# Designing a minibinder against a BlaI/MecI/CopY family regulator

Our starting design was a helical minibinder of 63 residues, with its second and third helices resting against a BlaI/MecI/CopY family transcriptional regulator from Butyrivibrio. Every structure and binding effect we'll discuss was computed, and none was observed in an experiment.

Target sequence: MKSYSLNTREKTIMELLWSSDTGLTSIEMLNKLDDADWNKLNIFRTINSLIDKDLIKVSGFEQYNTQYARRFTYSITQEEYAARLLEAGGLTFRSLGNIAMAMIKNDGDEDEDSREELIESLQEIIDNLKKESSEKNKQER

Starting design: MTREEIRELAKEAFEEYIKNGMNMKKYWRLQKRIVKENGFTEEEELLLMEFAEQFVSEYMASQ

Structure prediction before any mutation:
């Protein structure tokens, strides 16, 4: 669990990157945060801490003026990160349906639209697992 | 520590980074070690990181 624990600044940067389609440079992150609590030094420190945890990576370079800036993006999705936290806490893929139902109940509001979306999502997972199983059998040699 | 002295430390760290196969985790850990061993102020730490970025930028431009 220690290698996946995020402090407040790390969580903020991860959430920013998870909401970005293309990744961000450090200056773009600083501009989007628009918060007196952020400066260039703590952005660098936070980025480098996340690199050390294998949660972000350099995805490219952006040229502006006479310099190149590194562009960063996530190495794992937000869902993958959540799954790692659950597994570290002792929950497994077999708990998936129970976790989804608990999240619905925890919201304090169950409606038919949310239940239908859950059912559709679960059906897609089932279909994909069946397709993967069939593909593995065909590739067996 | 002077700006030029910090630049030289950043250059040595960059050369080690290249030698290690451009491993970003090792590069960050090396920078962190330099900051700790030399007792850098926040201004000195920022300057080290800015030099590190400049060396990466110059290397990429030369490829």
């Amino acid at each position: 669990m220690k290698s996946y624990s995020l402090n407040t600044r790390e969580k903020t940067i991860m959430e920013l990157l998870w909401s970005s389609d293309t990744g961000l440079t450090s200056i773009e992150m600083l501009n989007k945060l628009d918060d007196a609590d952020w400066n260039k030094l703590n952005i660098f420190r936070t980025i480098n801490s996340l690199i050390d945890k294998d949660l972000i990576k350099v995805s490219g370079f952006e040229q502006y003026n006479t310099q190149y800036a590194r562009r960063f993006t996530y190495s794992i999705t937000q869902e993958e990160y959540a799954a790692r936290l659950l597994e570290a806490g002792g929950l497994t893929f077999r708990s998936l349906g129970n976790i989804a139902m608990a999240m619905i109940k925890n919201d304090g509001d169950e409606d038919e639209d949310s239940r239908e979306e859950l059912i559709e999502s679960l059906q897609e997972i089932i279909d994909n697992l069946k397709k993967e199983s069939s593909e593995k059998n065909k590739q067996e040699r | 520590m002077t700006r030029e002295e910090i630049r030289e430390l950043a250059k040595e760290a960059f050369e080690e980074y290249i030698k290690n196969g451009m491993n970003m985790k090792k590069y960050w850990r090396l920078q962190k070690r330099i900051v700790k061993e030399n007792g850098f102020t926040e201004e000195e730490e920022l300057l080290l990181m800015e030099f590190a970025e400049q060396f990466v930028s110059e290397y990429m431009a030369s490829q």

From binder helix 2, Lys25 and Arg29 formed salt bridges with the target's Asp54 and Asp52, respectively. From helix 3, Glu42 and Glu45 paired with target Arg45, Glu50 with target Lys40, and Glu53 with target Arg70. Among these charges, binder Leu46 and Met49 lay against the target's Phe44, while the end of helix 3 reached its Phe61 and Tyr68.

Each design made substitutions in the current lead, meaning the best binder so far, and was compared with it.

## 1. Glu42Tyr and Glu45Tyr

Against the starting design, Glu42Tyr with Glu45Tyr likely lost on binding, and by a wide margin. Both glutamates had touched target Leu41 and paired with target Arg45. Tyrosine is bulky and neutral, so it could not supply those salt bridges. No reliable pose emerged, which left us without new contacts to inspect.

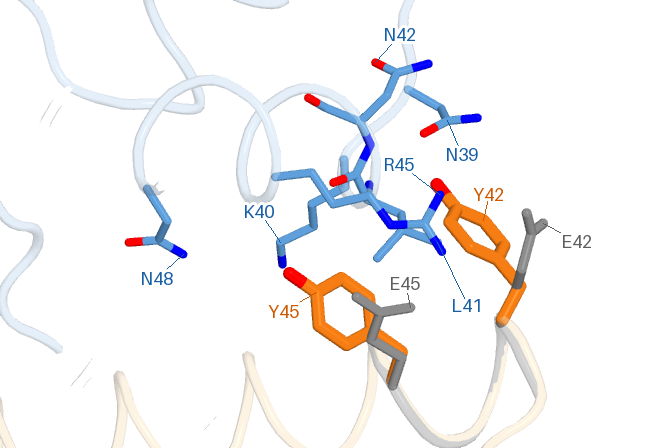
Glu42Tyr and Glu45Tyr overlaid on the earlier pose near target Leu41 and Arg45, with old side chains gray, new ones orange and target residues blue. Throughout, dashed lines are the polar contacts of just the one model drawn; some don't hold up in repeat predictions, and the text doesn't count them.

## 2. Trp28Gln and Glu45Ser

In the Trp28Gln, Glu45Ser variant, the binder's predicted hold was far weaker, and its placement uncertain. Trp28 had spread its ring over target Asn48 and Asp52. Glutamine offers less surface, and serine has no charge for target Arg45, so either change could have been responsible.

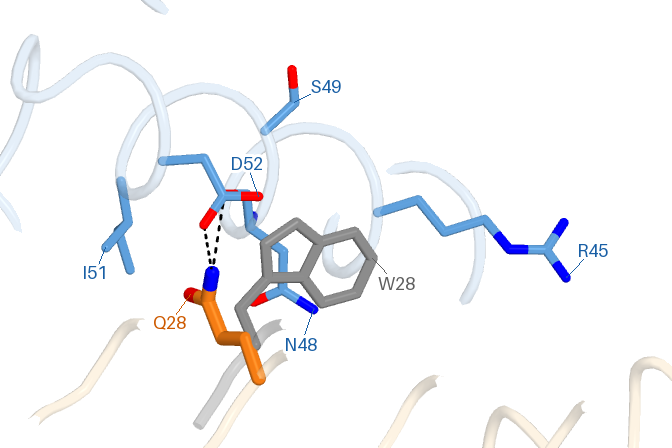
Trp28Gln near target Asn48 and Asp52.

## 3. Glu45Lys and Met49Ile

Predicted binding with Glu45Lys and Met49Ile worsened sharply, with no trustworthy pose. Lysine would bring a positive charge toward target Arg45, while branched isoleucine might fit target Phe44 less comfortably than flexible methionine had.

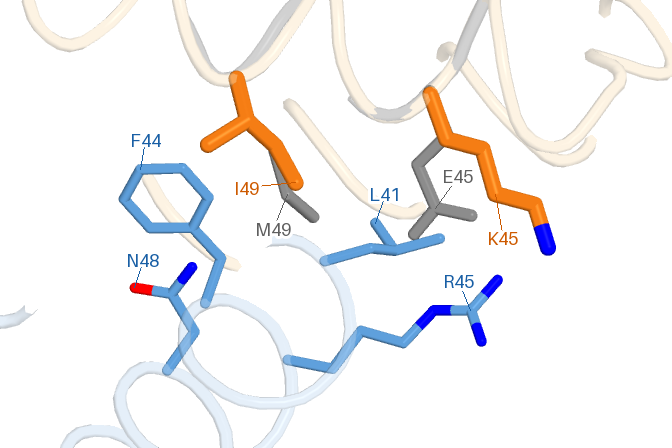
Glu45Lys and Met49Ile overlaid on the earlier pose beside target Phe44 and Arg45.

## 4. Lys25Thr and Glu42Val

Against the current lead, Lys25Thr with Glu42Val likely lost heavily on binding. The complex was too uncertain to read, but neither short, neutral replacement could form its predecessor's salt bridge, to target Asp54 for the lysine and target Arg45 for the glutamate.

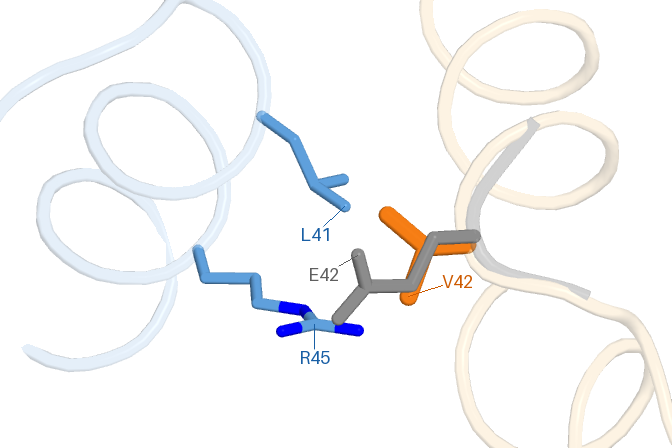
Glu42Val overlaid on the earlier pose beside target Leu41 and Arg45.

## 5. Glu45Asp and Glu53Arg

In the Glu45Asp, Glu53Arg variant, the modelled grip was much weaker and no clear pose appeared. Aspartate kept the charge facing target Arg45 but shortened its reach. Arginine reversed the charge facing target Arg70. With both changed, we couldn't tell whether aspartate alone would have served.

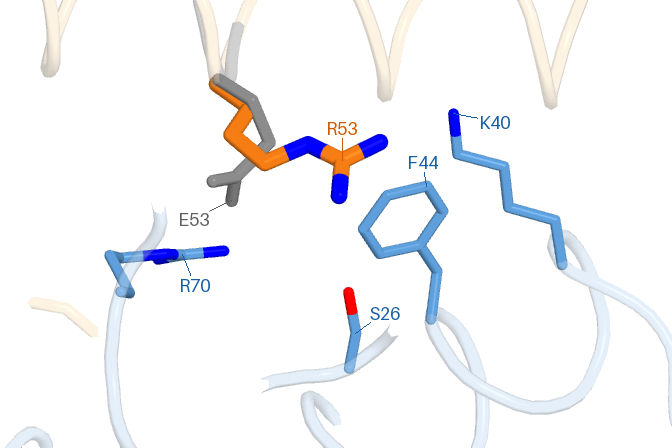
Glu53Arg overlaid on the earlier pose near target Lys40 and Arg70.

## 6. Met24Val and Glu45Asn

Computed binding with Met24Val and Glu45Asn fell steeply, again without a dependable pose. Met24 had leaned on target Arg70, which valine might not reach. Asparagine can make hydrogen bonds, but lacks the charge that Glu45 had offered target Arg45.

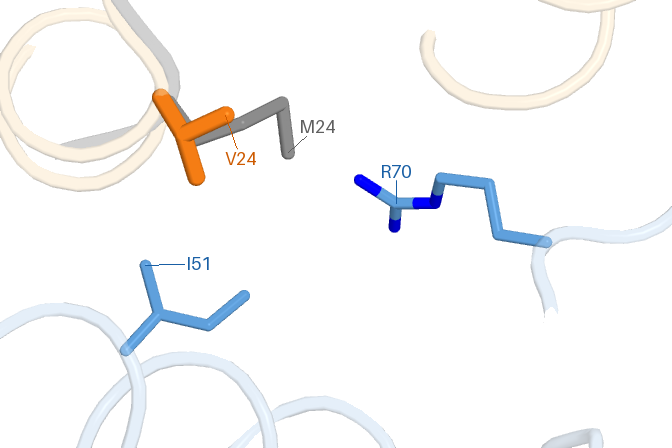
Met24Val overlaid on the earlier pose near target Ile51 and Arg70.

## 7. Arg29Glu and Glu45Gln

Against the current lead, Arg29Glu with Glu45Gln likely bound far less well, and its position was unresolved. Arg29 had paired with target Asp52, which a glutamate would tend to repel. Glutamine preserved the shape of Glu45 while removing its attraction to the charge on target Arg45.

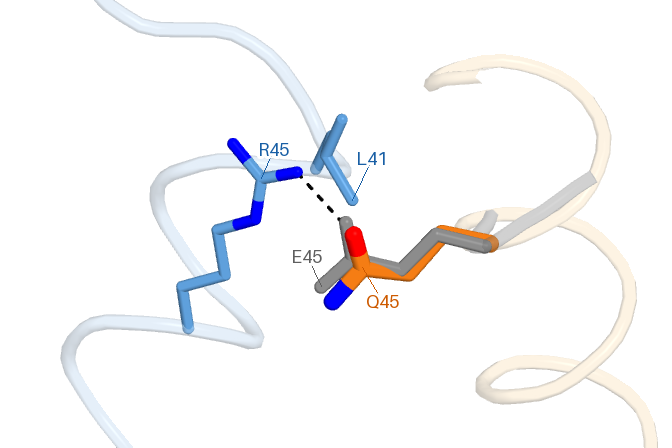
Glu45Gln beside target Leu41 and Arg45.

## 8. Lys25Glu and Val56Ala

In the Lys25Glu, Val56Ala variant, the predicted hold was weaker. Here we could read the contacts. Lys25 had paired with target Asp54; Glu25 instead sat close to the like charge of target Asp52, and binder Arg29 lost its bridge to that aspartate. Position 56 merely went from grazing target Phe61 to grazing target Arg70, so repulsion seemed the likelier explanation.

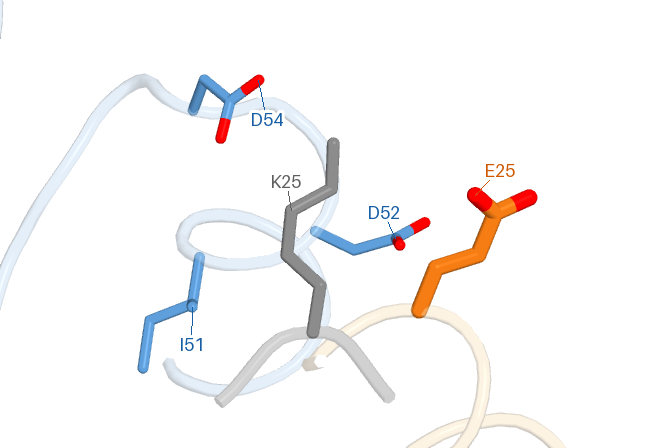
Lys25Glu beside target Ile51, Asp52 and Asp54.

## 9. Lys25Arg and Glu53Ala

Expected binding with Lys25Arg and Glu53Ala worsened greatly, leaving no convincing pose. Arginine retained the positive charge facing target Asp54, though in a bulkier form. Alanine removed the acid that had paired with target Arg70. That was the more drastic change chemically, but its effect wasn't isolated.

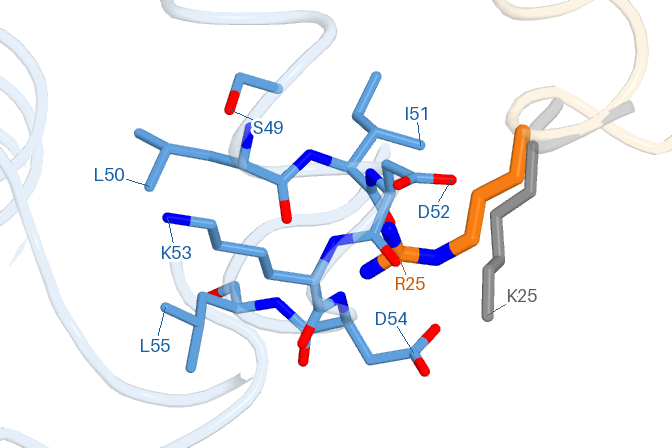
Lys25Arg overlaid on the earlier pose near target Asp52 and Asp54.

## 10. Glu50Arg and Glu53Asp

Against the current lead, Glu50Arg with Glu53Asp likely lost a great deal of affinity and could not be placed reliably. Arginine would confront target Lys40, formerly the partner of Glu50, and the shorter aspartate might struggle to reach target Arg70.

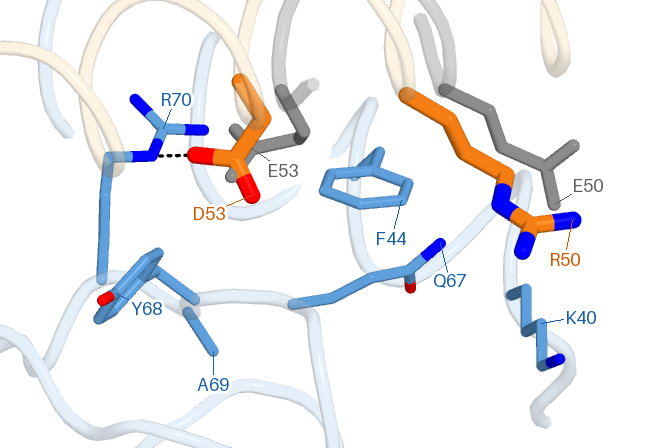
Glu50Arg and Glu53Asp near target Lys40 and Arg70.

## 11. Glu45Leu and Glu53Met

In the Glu45Leu, Glu53Met variant, the computed hold was far weaker, with no settled pose. Hydrophobic side chains can lie along an arginine's stem, but these apparently could not make up for the salt bridges to target Arg45 and Arg70.

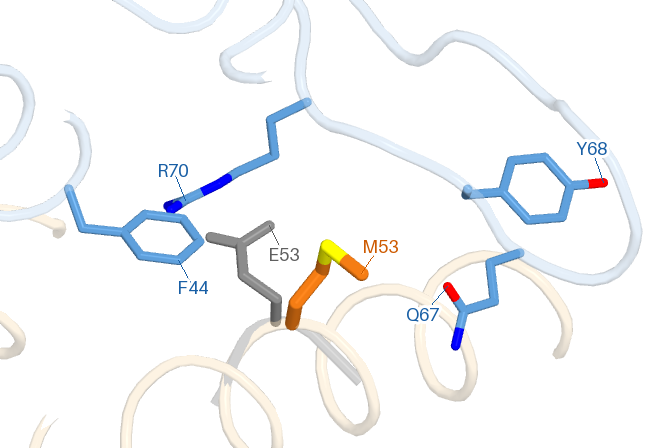
Glu53Met overlaid on the earlier pose near target Phe44 and Arg70.

## 12. Glu45Met and Met60Ala

Predicted binding with Glu45Met and Met60Ala dropped severely, and the pose was uncertain. Methionine might still have touched target Leu41, but offered target Arg45 no charge. Alanine, meanwhile, removed most of the side chain that had rested on target Phe61.

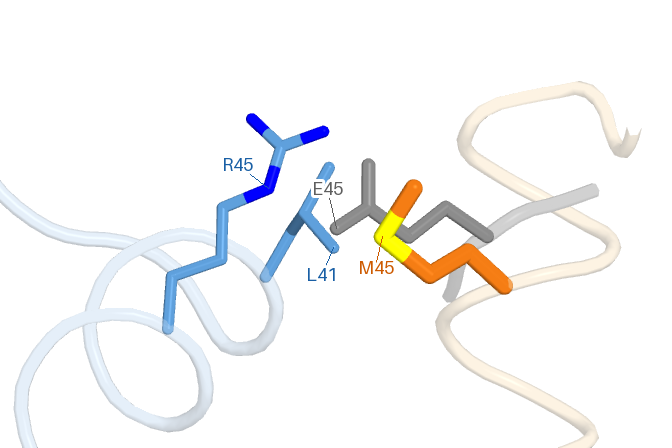
Glu45Met beside target Leu41 and Arg45.

## 13. Met49Asn and Glu50Pro

Against the current lead, Met49Asn with Glu50Pro likely lost badly on binding, with no credible pose. Polar asparagine seemed a poor partner for target Phe44. Proline removed the acid facing target Lys40 and, lacking a backbone amide hydrogen, may also have disrupted binder helix 3.

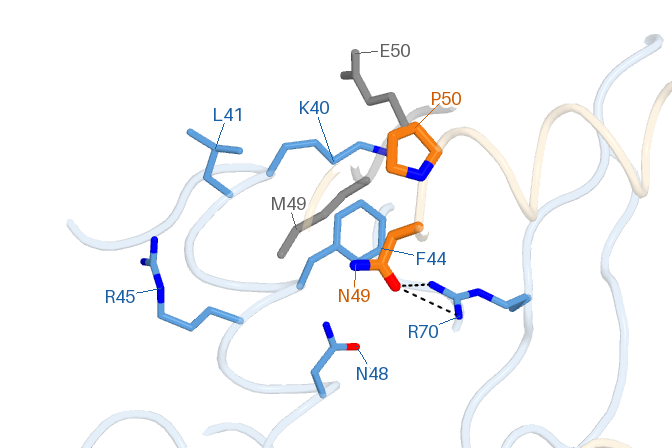
Met49Asn and Glu50Pro near target Lys40 and Phe44.

## 14. Gln31Tyr and Val56Glu

In the Gln31Tyr, Val56Glu variant, the predicted hold was stronger, and this became the current lead. Gln31 had made no lasting contact, whereas Tyr31 rested against target Phe44. Val56 had only brushed target Phe61, whereas Glu56 lay along target Arg70 and formed a salt bridge with it.

The surroundings adjusted too. Binder Tyr17 gained a hydrogen bond to target Arg70, and binder Trp28 reached target Phe44 and Arg45, although binder Leu46 lost its packing. Both substitutions plausibly helped, by bringing a ring to a ring and an acid to a base.

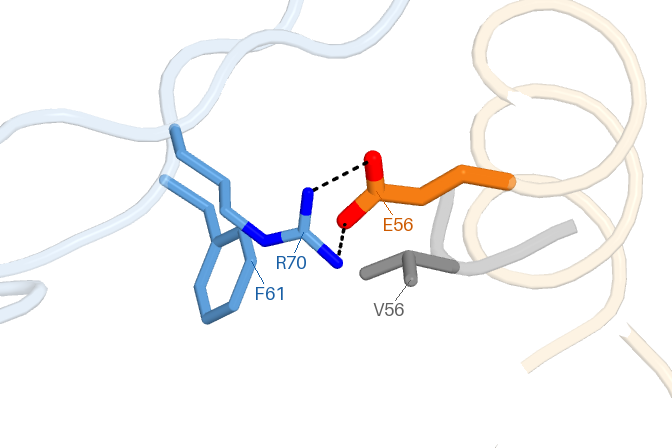
Val56Glu beside target Phe61 and Arg70.

## 15. Glu42Met and Glu56Ala

Modelled binding with Glu42Met and Glu56Ala was far worse than for the new lead, and the binder shifted. Met42 touched target Leu41, Phe44 and Arg45, and Ala56 touched target Phe61, but the salt bridges to target Arg45 and Arg70 from those positions were gone. Binder Tyr17 also lost its hydrogen bond. The added hydrophobic contact apparently could not compensate.

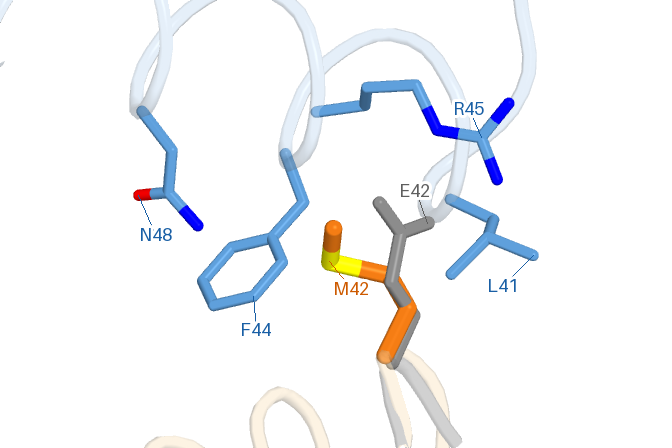
Glu42Met near target Leu41, Phe44 and Arg45, with the old binder overlaid on the new pose.

## 16. Met24Trp and Lys25Asn

Against the current lead, Met24Trp with Lys25Asn likely lost on binding. Trp24 kept the methionine's contacts with target Ile51 and Arg70 and added a hydrogen bond to target Asn48. Asn25, however, only skimmed target Ile51, giving up the lysine's bridge to target Asp54. Elsewhere, binder Lys32 paired with target Asp52, and binder Trp28 left target Arg45. The losses may have outweighed the gains, though tryptophan was never tested alone.

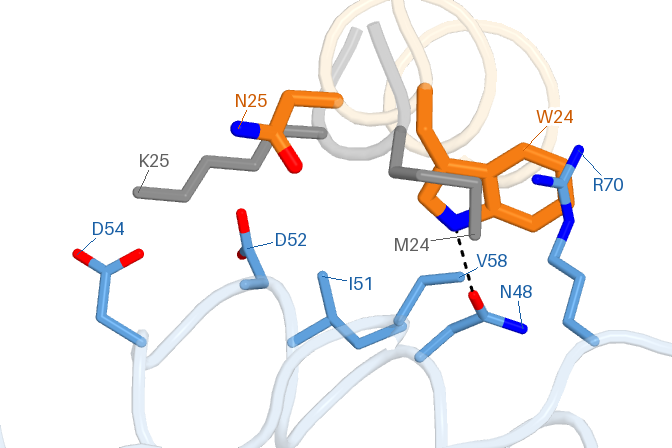
Met24Trp and Lys25Asn near target Asn48, Ile51, Asp54 and Arg70.

## 17. Met24Asp and Gln54Asp

Predicted binding with Met24Asp and Gln54Asp improved, and both were carried forward. Asp24 exchanged the methionine's packing against target Ile51 and Arg70 for a salt bridge to that arginine. Binder position 54, previously without a stable contact, now hydrogen-bonded to target Gln67, as did binder Ser57. Binder Glu50 also recovered its bridge to target Lys40, and binder Glu56 met target Phe61. Either aspartate, or both, could explain the gain.

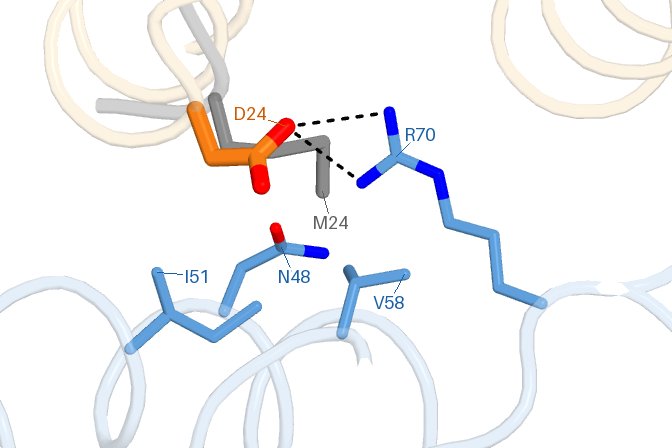
Met24Asp near target Ile51 and Arg70.

## What the predictions favor

Design 17 was the best overall, combining Met24Asp, Gln31Tyr, Gln54Asp and Val56Glu. Its interface was modelled with confidence, and it was predicted to bind far better than the start.

Final design: MTREEIRELAKEAFEEYIKNGMNDKKYWRLYKRIVKENGFTEEEELLLMEFAEDFESEYMASQ

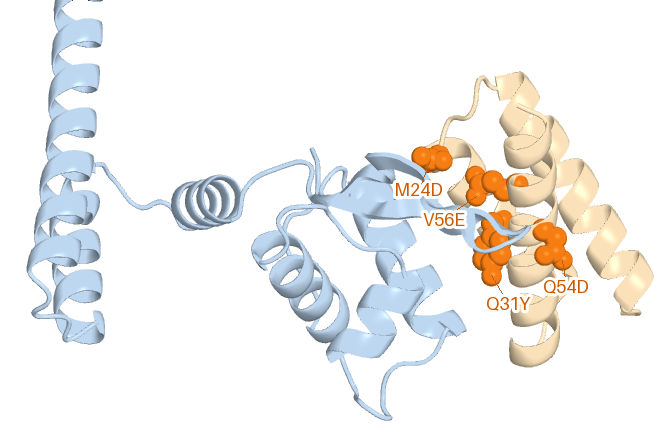
The final complex, with the target pale blue, the binder pale orange and side chains that differ from the start as orange spheres.

So what did this target want? The predictions favored matched charges around a hydrophobic center. Target Arg70 was met by acids at binder positions 24 and 56 and a hydrogen bond from Tyr17. Binder Glu42 and Glu45 paired with target Arg45, and binder Glu50 with target Lys40. The target's Asp52 and Asp54 called for positive side chains, supplied by binder Arg29 and Lys25.

At the center, binder Trp28, Tyr31 and Met49 gave target Phe44 aromatic and hydrophobic partners. Farther along, binder Asp54 and Ser57 offered hydrogen bonds to target Gln67, and binder Met60 covered target Phe61 and Tyr68.

The predictions argued against putting like charges face to face, trading salt bridges for hydrophobic contact, or placing proline within helix 3. Every design that replaced binder Lys25, Glu42, Glu45 or Glu53 fared worse, although Glu53 was not among the final contacts. Since substitutions always came in pairs, these are positions to change cautiously, with their individual contributions still unknown.